Client: The target is a DUF4350 domain-containing protein from Archaeoglobi, possibly a single domain of it: MRVGWDATHGEFIADDYYYFSKLRNFVDAEIDCVYSFYKLEDYDVIVFNYPEVRFKLREISRIKSWLRKGKTVVFASYYNNLDNVTEIINSVLKKLGVEVRISSDVIVDEEKNDGDRMHPLAKYGDRVVVMPCSSSVVGGEAFVEGFSSAECNNGSKCFAAYEEFGKGKVIVLGTCVFWDNYSIEKYDNRVLANDILSGKI

The starting nanobody, numbered sequentially along its chain, is: QVQLQESGGGLVQAGGSLRLSCAASGTTFNIFIMGWYRQAPGKERELVAGITRRGSAFYADSVKSRFTISRDNAKNTVYLQMNSLKPEDTAVYYCAADTTMVPIYDYWGQGTQVTVSS

Consultant: All the structures and binding effects here come from computation, not measurement.

Client: The first step changes the binder from F to R at position 32 and from S to G at position 56. What happens?

Consultant: Predicted binding is much weaker, so the starting design remains the parent. There, F32 in CDR1 rests against target Y18, while S56 in CDR2 hydrogen-bonds to target D83. The mutations replace a ring with a charge and remove a hydroxyl, and the nanobody no longer has a reliable placement. This step cannot separate their effects.

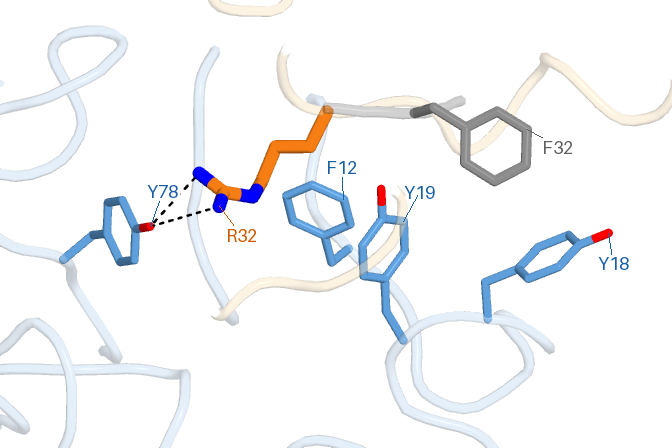
F to R at binder position 32, with the old side chain in gray, the new one in orange, and target F12, Y18, Y19 and Y78 in blue. These views use one predicted model apiece and draw its polar contacts as dashes; some don't hold up in repeat predictions, and the text doesn't count them.

Client: What about F to V at position 32, on its own?

Consultant: That is predicted to be strongly deleterious, and it is dropped. Again no convincing binding mode emerges. Valine is hydrophobic but short and branched, so it probably cannot replace the broad face that phenylalanine presents to target Y18.

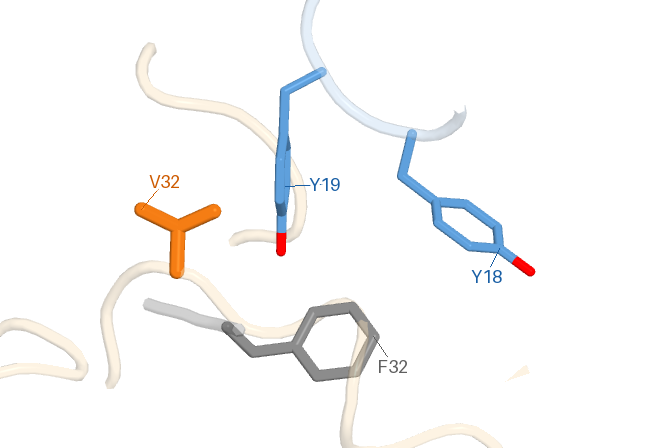
F to V at binder position 32, near target Y18 and Y19.

Client: And F to Y at position 32?

Consultant: Predicted affinity falls, so F32 stays. The tyrosine lies against target F12 and Y19 instead of Y18, and hydrogen-bonds to target Y19, Y50 and D83. Meanwhile, binder I33 and R53 lose their hydrogen bonds to target Y19 and G10. An aromatic ring seems to preserve docking, but the new bonds may not repay the rearrangement.

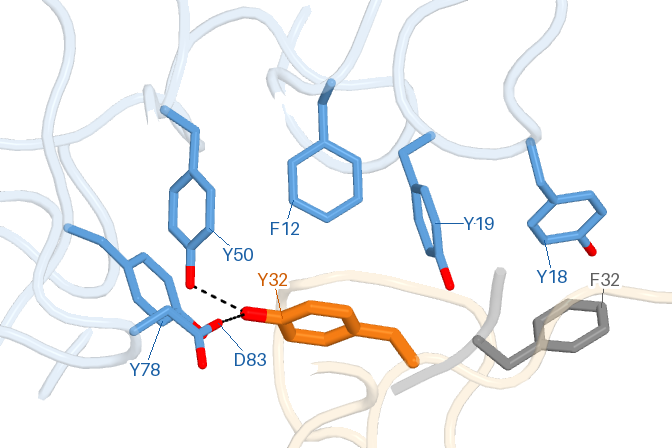
F to Y at binder position 32, among target F12, Y18, Y19, Y50, Y78 and D83.

Client: What comes of M to R at position 101 with Y to G at position 107?

Consultant: The modelled interface deteriorates, and neither is kept. Both sit in CDR3. M101 fills a largely aromatic pocket that includes target F12, Y19, Y50, Y78 and V177. With arginine the binder shifts, and the side chain instead forms a salt bridge with target D180, close to the like charge of K186. Binder Y107 only grazes target Y18, so vacating the pocket is the likelier cause, though it is not isolated.

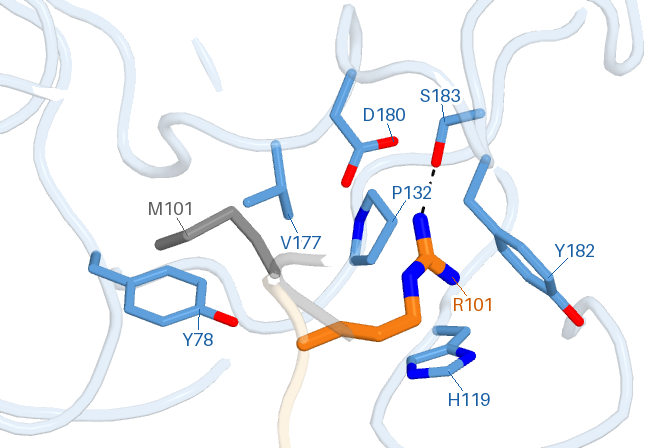
M to R at binder position 101, with target Y78, H119, P132, V177, D180, Y182 and S183.

Client: How does V to Q at position 102 fare?

Consultant: Predicted binding is stronger, and this design becomes the parent. Valine at this CDR3 position only leans on target H119, P132 and Y182. Glutamine still packs against P132 and Y182, adds V177, and hydrogen-bonds to H119, D180 and S183. Its amide can both donate and accept, which seems to suit this partly polar site. Binder F32 also moves off target Y18 and gains contact with F12 and Y78.

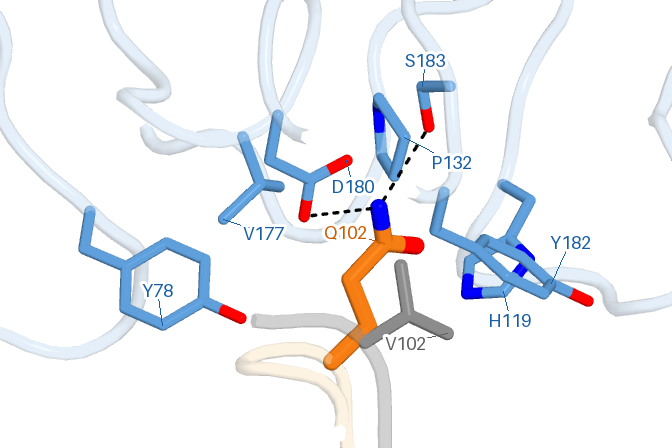
V to Q at binder position 102, with target Y78, H119, P132, V177, D180, Y182 and S183.

Client: What about T to V at position 27 plus I to Y at position 31, both in CDR1?

Consultant: Predicted affinity falls sharply, and the parent stands. Position 27 has no lasting target contact with either residue. I31 just brushes target Y19, whereas tyrosine packs against Y18 and Y19 and makes a backbone hydrogen bond to Y19. These added contacts do not explain the loss, and either mutation could be responsible.

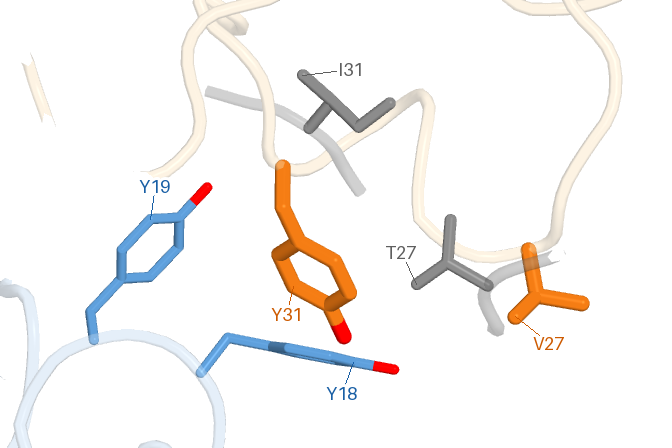
I to Y at binder position 31 and T to V at position 27, with target Y18 and Y19.

Client: And F to L at position 32?

Consultant: The mutation is predicted to be highly deleterious and is discarded. In this parent, F32 nestles among target F12, Y19, Y50 and Y78. With leucine, the binder's placement becomes uncertain. Together with the valine result, this suggests that the site needs a flat ring as well as hydrophobicity.

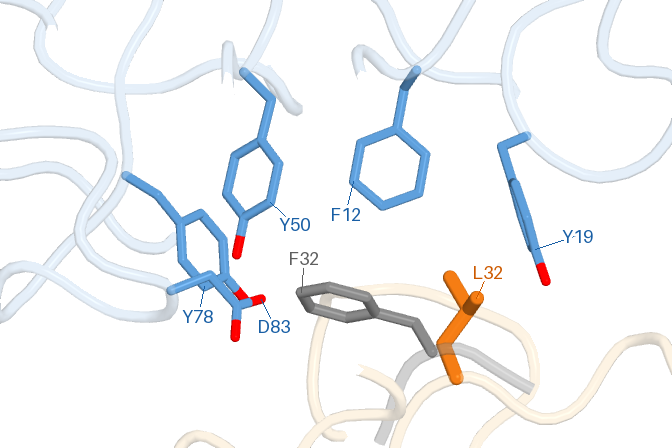
F to L at binder position 32, with target F12, Y19, Y50, Y78 and D83.

Client: What does I to M at position 104 do?

Consultant: Predicted binding is weaker, so I104 remains. Both side chains rest on target Y182 from CDR3, and the contacts show no cause. Perhaps flexible methionine costs more to hold in place than branched isoleucine.

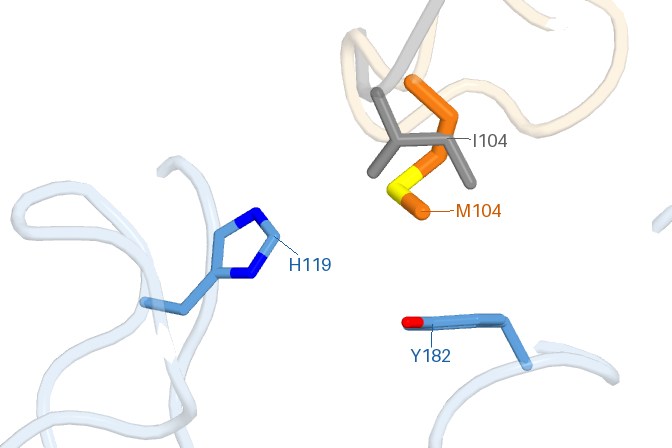
I to M at binder position 104, beside target H119 and Y182.

Client: What about F to S at position 29?

Consultant: Predicted affinity rises, and S29 joins Q102 in the new parent. F29 in CDR1 packs against target Y18, while serine makes no sustained contact. Elsewhere, binder S56 gains packing with target L82, and binder T99 gains a backbone hydrogen bond to target Y19. Removing the bulky ring may let the loops settle more favorably.

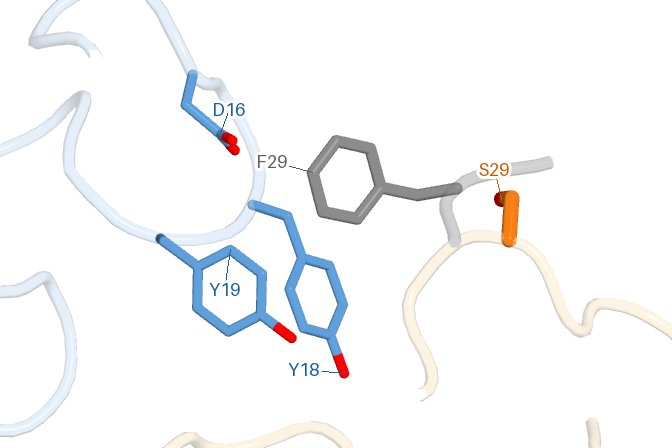
F to S at binder position 29, near target D16, Y18 and Y19.

Client: And R to S at position 53 together with D to L at position 106?

Consultant: The modelled interface deteriorates badly, and both are left behind. R53 in CDR2 lies against target F12, which serine does not reach. Position 106 in CDR3 has no regular target contact either way. Binder T99 also loses its hold on target Y18, and binder Q102 its backbone bond to target H119. Either mutation might unsettle the loops.

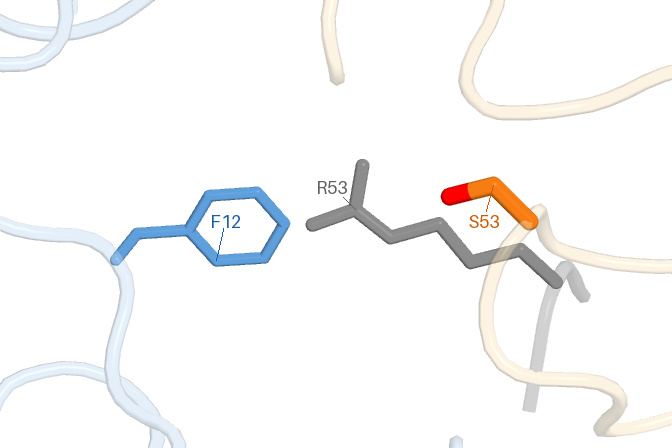
R to S at binder position 53, near target F12.

Client: How about Q to N at position 102?

Consultant: Predicted binding is far weaker, so Q102 is retained. Glutamine hydrogen-bonds to target H119, D180, S183 and the backbone of V177. Asparagine still packs in the site, but of those bonds it keeps only the one to D180. It has the same amide on a chain one carbon shorter, so reach appears to matter along with polarity.

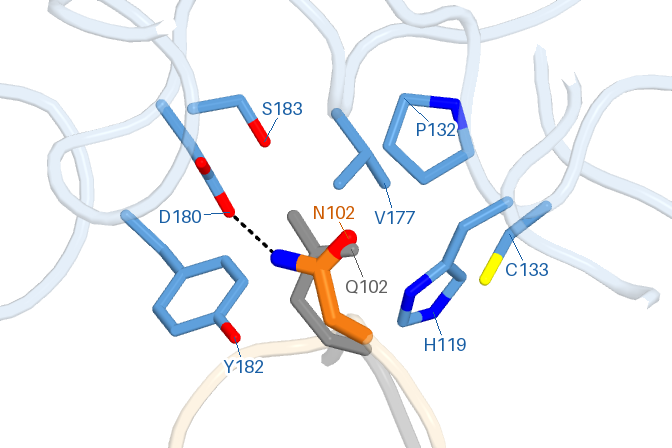
Q to N at binder position 102, with target H119, P132, C133, V177, D180, Y182 and S183.

Client: What happens with T to I at position 28?

Consultant: It is predicted to be neutral, and the parent keeps T28. Neither residue at this CDR1 position engages the target steadily, which probably explains why the added hydrophobicity makes little difference.

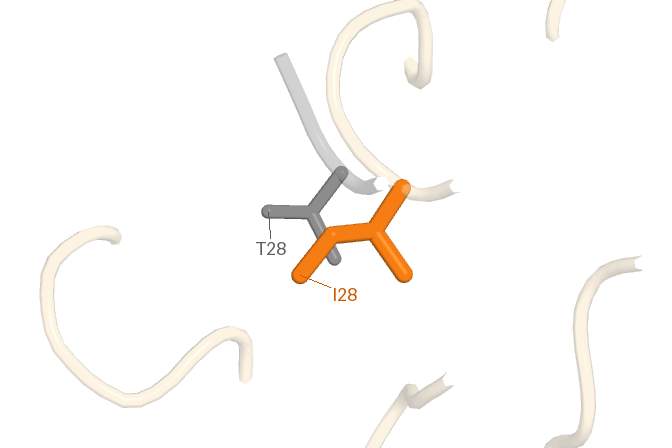
T to I at binder position 28, with no target residue close enough to be drawn.

Client: And S to K at position 56?

Consultant: Predicted affinity drops steeply, so serine stays. S56 fits against target L82 and D83 and hydrogen-bonds to the D83 backbone. Lysine still touches D83 and bonds to target N84, but gives up L82 and that backbone bond. A positive charge beside an aspartate sounds attractive, yet no salt bridge appears, and the long chain may fit poorly.

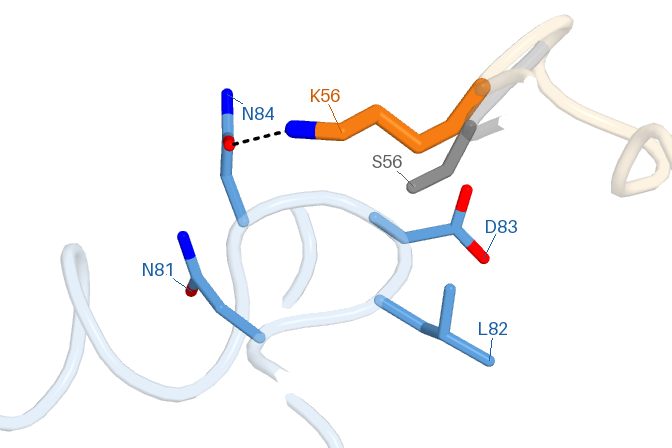
S to K at binder position 56, with target N81, L82, D83 and N84.

Client: What about F to L at position 32, now that the parent carries S29?

Consultant: Once more it is predicted to be strongly deleterious, and F32 is kept. Phenylalanine packs against target F12, Y50 and Y78, while leucine leaves no dependable docking arrangement. The apparent need for a ring persists after the nearby change in CDR1.

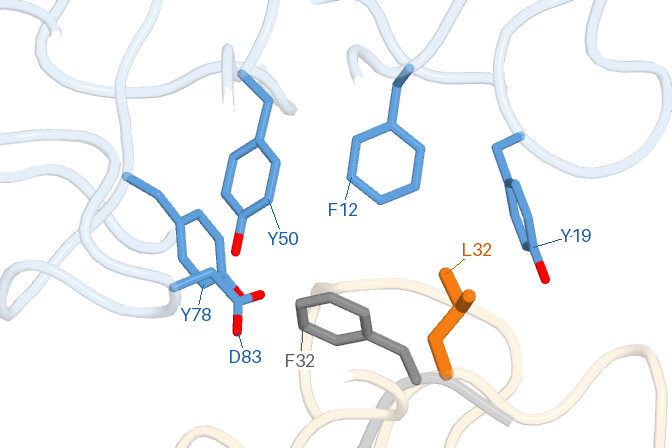
F to L at binder position 32, shown with target F12, Y19, Y50, Y78 and D83.

Client: What follows from F to L at position 58 with P to A at position 103?

Consultant: The modelled interface improves, and both mutations pass into the parent. In CDR2, leucine packs on target L82 as phenylalanine does. In CDR3, proline presses against target Y79 and C133, whereas alanine only skims them, along with D116 and M118. The contacts do not explain the gain. Less bulk or a freer backbone might help, but neither mutation can take the credit alone.

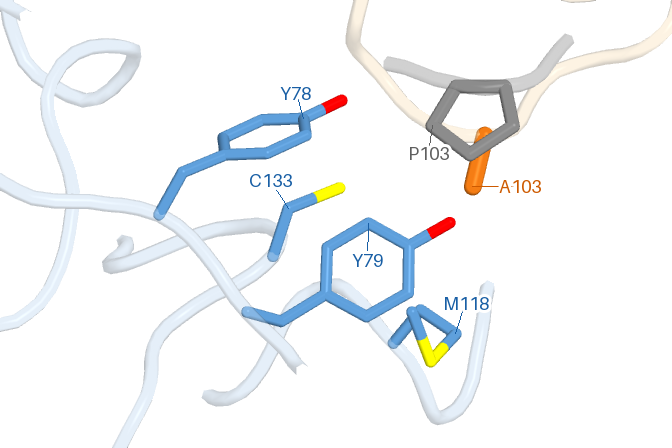
P to A at binder position 103, with target Y78, Y79, M118 and C133.

Client: And T to A at position 99?

Consultant: Predicted binding is essentially unchanged, and T99 stays. This CDR3 threonine hydrogen-bonds to target Y18 and, through the backbone, to Y19. Alanine makes backbone bonds to both, so the hydroxyl seems dispensable.

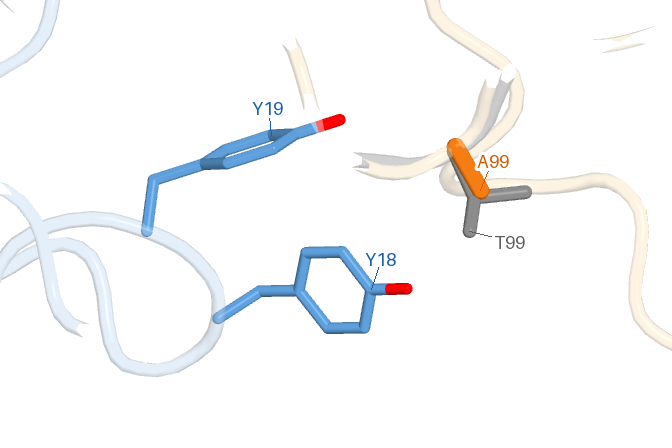
T to A at binder position 99, beside target Y18 and Y19.

Client: What does N to T at position 30 do?

Consultant: Predicted affinity holds about level, so the parent is unchanged. Both residues pack against target Y18 from CDR1 and make a backbone hydrogen bond to Y19. Either modest polar side chain appears to serve.

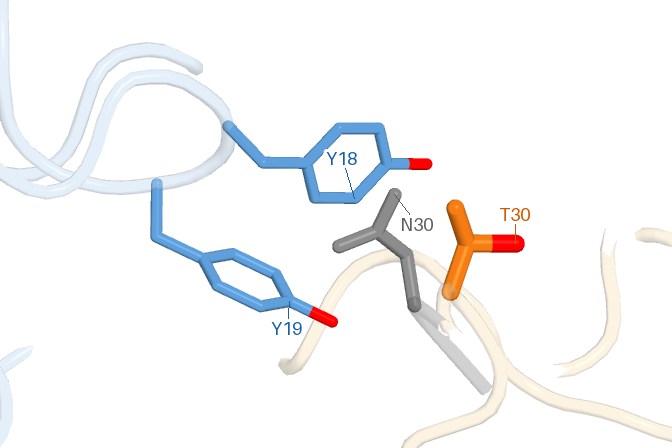
N to T at binder position 30, beside target Y18 and Y19.

Client: And S to N at position 56?

Consultant: That is predicted to be deleterious and is not adopted. Asparagine touches target D83 but loses serine's packing on L82 and its bond to the D83 backbone. Lysine loses the same contacts, which suggests that this spot suits a compact hydroxyl.

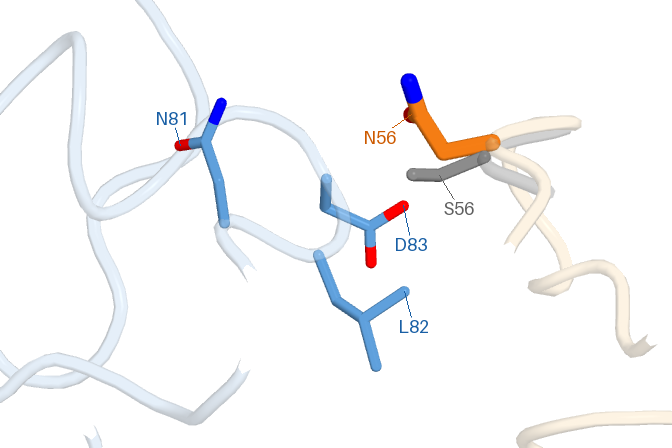
S to N at binder position 56, with target N81, L82 and D83.

Client: Which design is best overall?

Consultant: The current parent, whose predicted binding is much stronger than the starting design's. It carries F to S at position 29, F to L at position 58, V to Q at position 102 and P to A at position 103: QVQLQESGGGLVQAGGSLRLSCAASGTTSNIFIMGWYRQAPGKERELVAGITRRGSALYADSVKSRFTISRDNAKNTVYLQMNSLKPEDTAVYYCAADTTMQAIYDYWGQGTQVTVSS

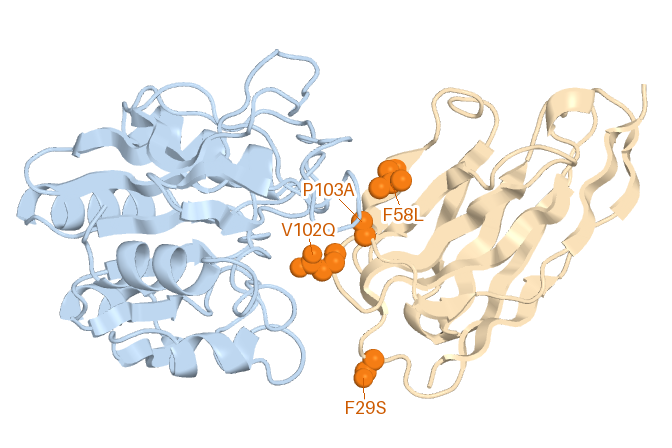
The whole final complex, with the target in pale blue, the binder in pale orange and side chains that differ from the start as orange spheres.

Client: So what does this target want from a binder?

Consultant: The predictions favor phenylalanine at binder position 32, against target F12, Y50 and Y78, and glutamine at 102, long enough to bond with target H119, V177, D180 and S183. Beside it, hydrophobic M101 packs on target F12, Y19 and V177, and isoleucine is preferred to methionine at 104, against target Y182.

In CDR2, they favor small S56 against target L82 and D83, supported by binder T52 and L58. Binder R54 forms a salt bridge with target E52, though it is never varied. Binder positions 30 and 99 hold target Y18 and Y19 partly through backbone bonds and tolerate the substitutions tried. Serine is preferred to phenylalanine at 29, and L58 and A103 are supported only as a pair.

The predictions argue against non-aromatic residues or tyrosine at 32, a shorter amide at 102, larger side chains at 56 and, less certainly, a charge at 101. Extra contacts alone do not ensure stronger predicted binding.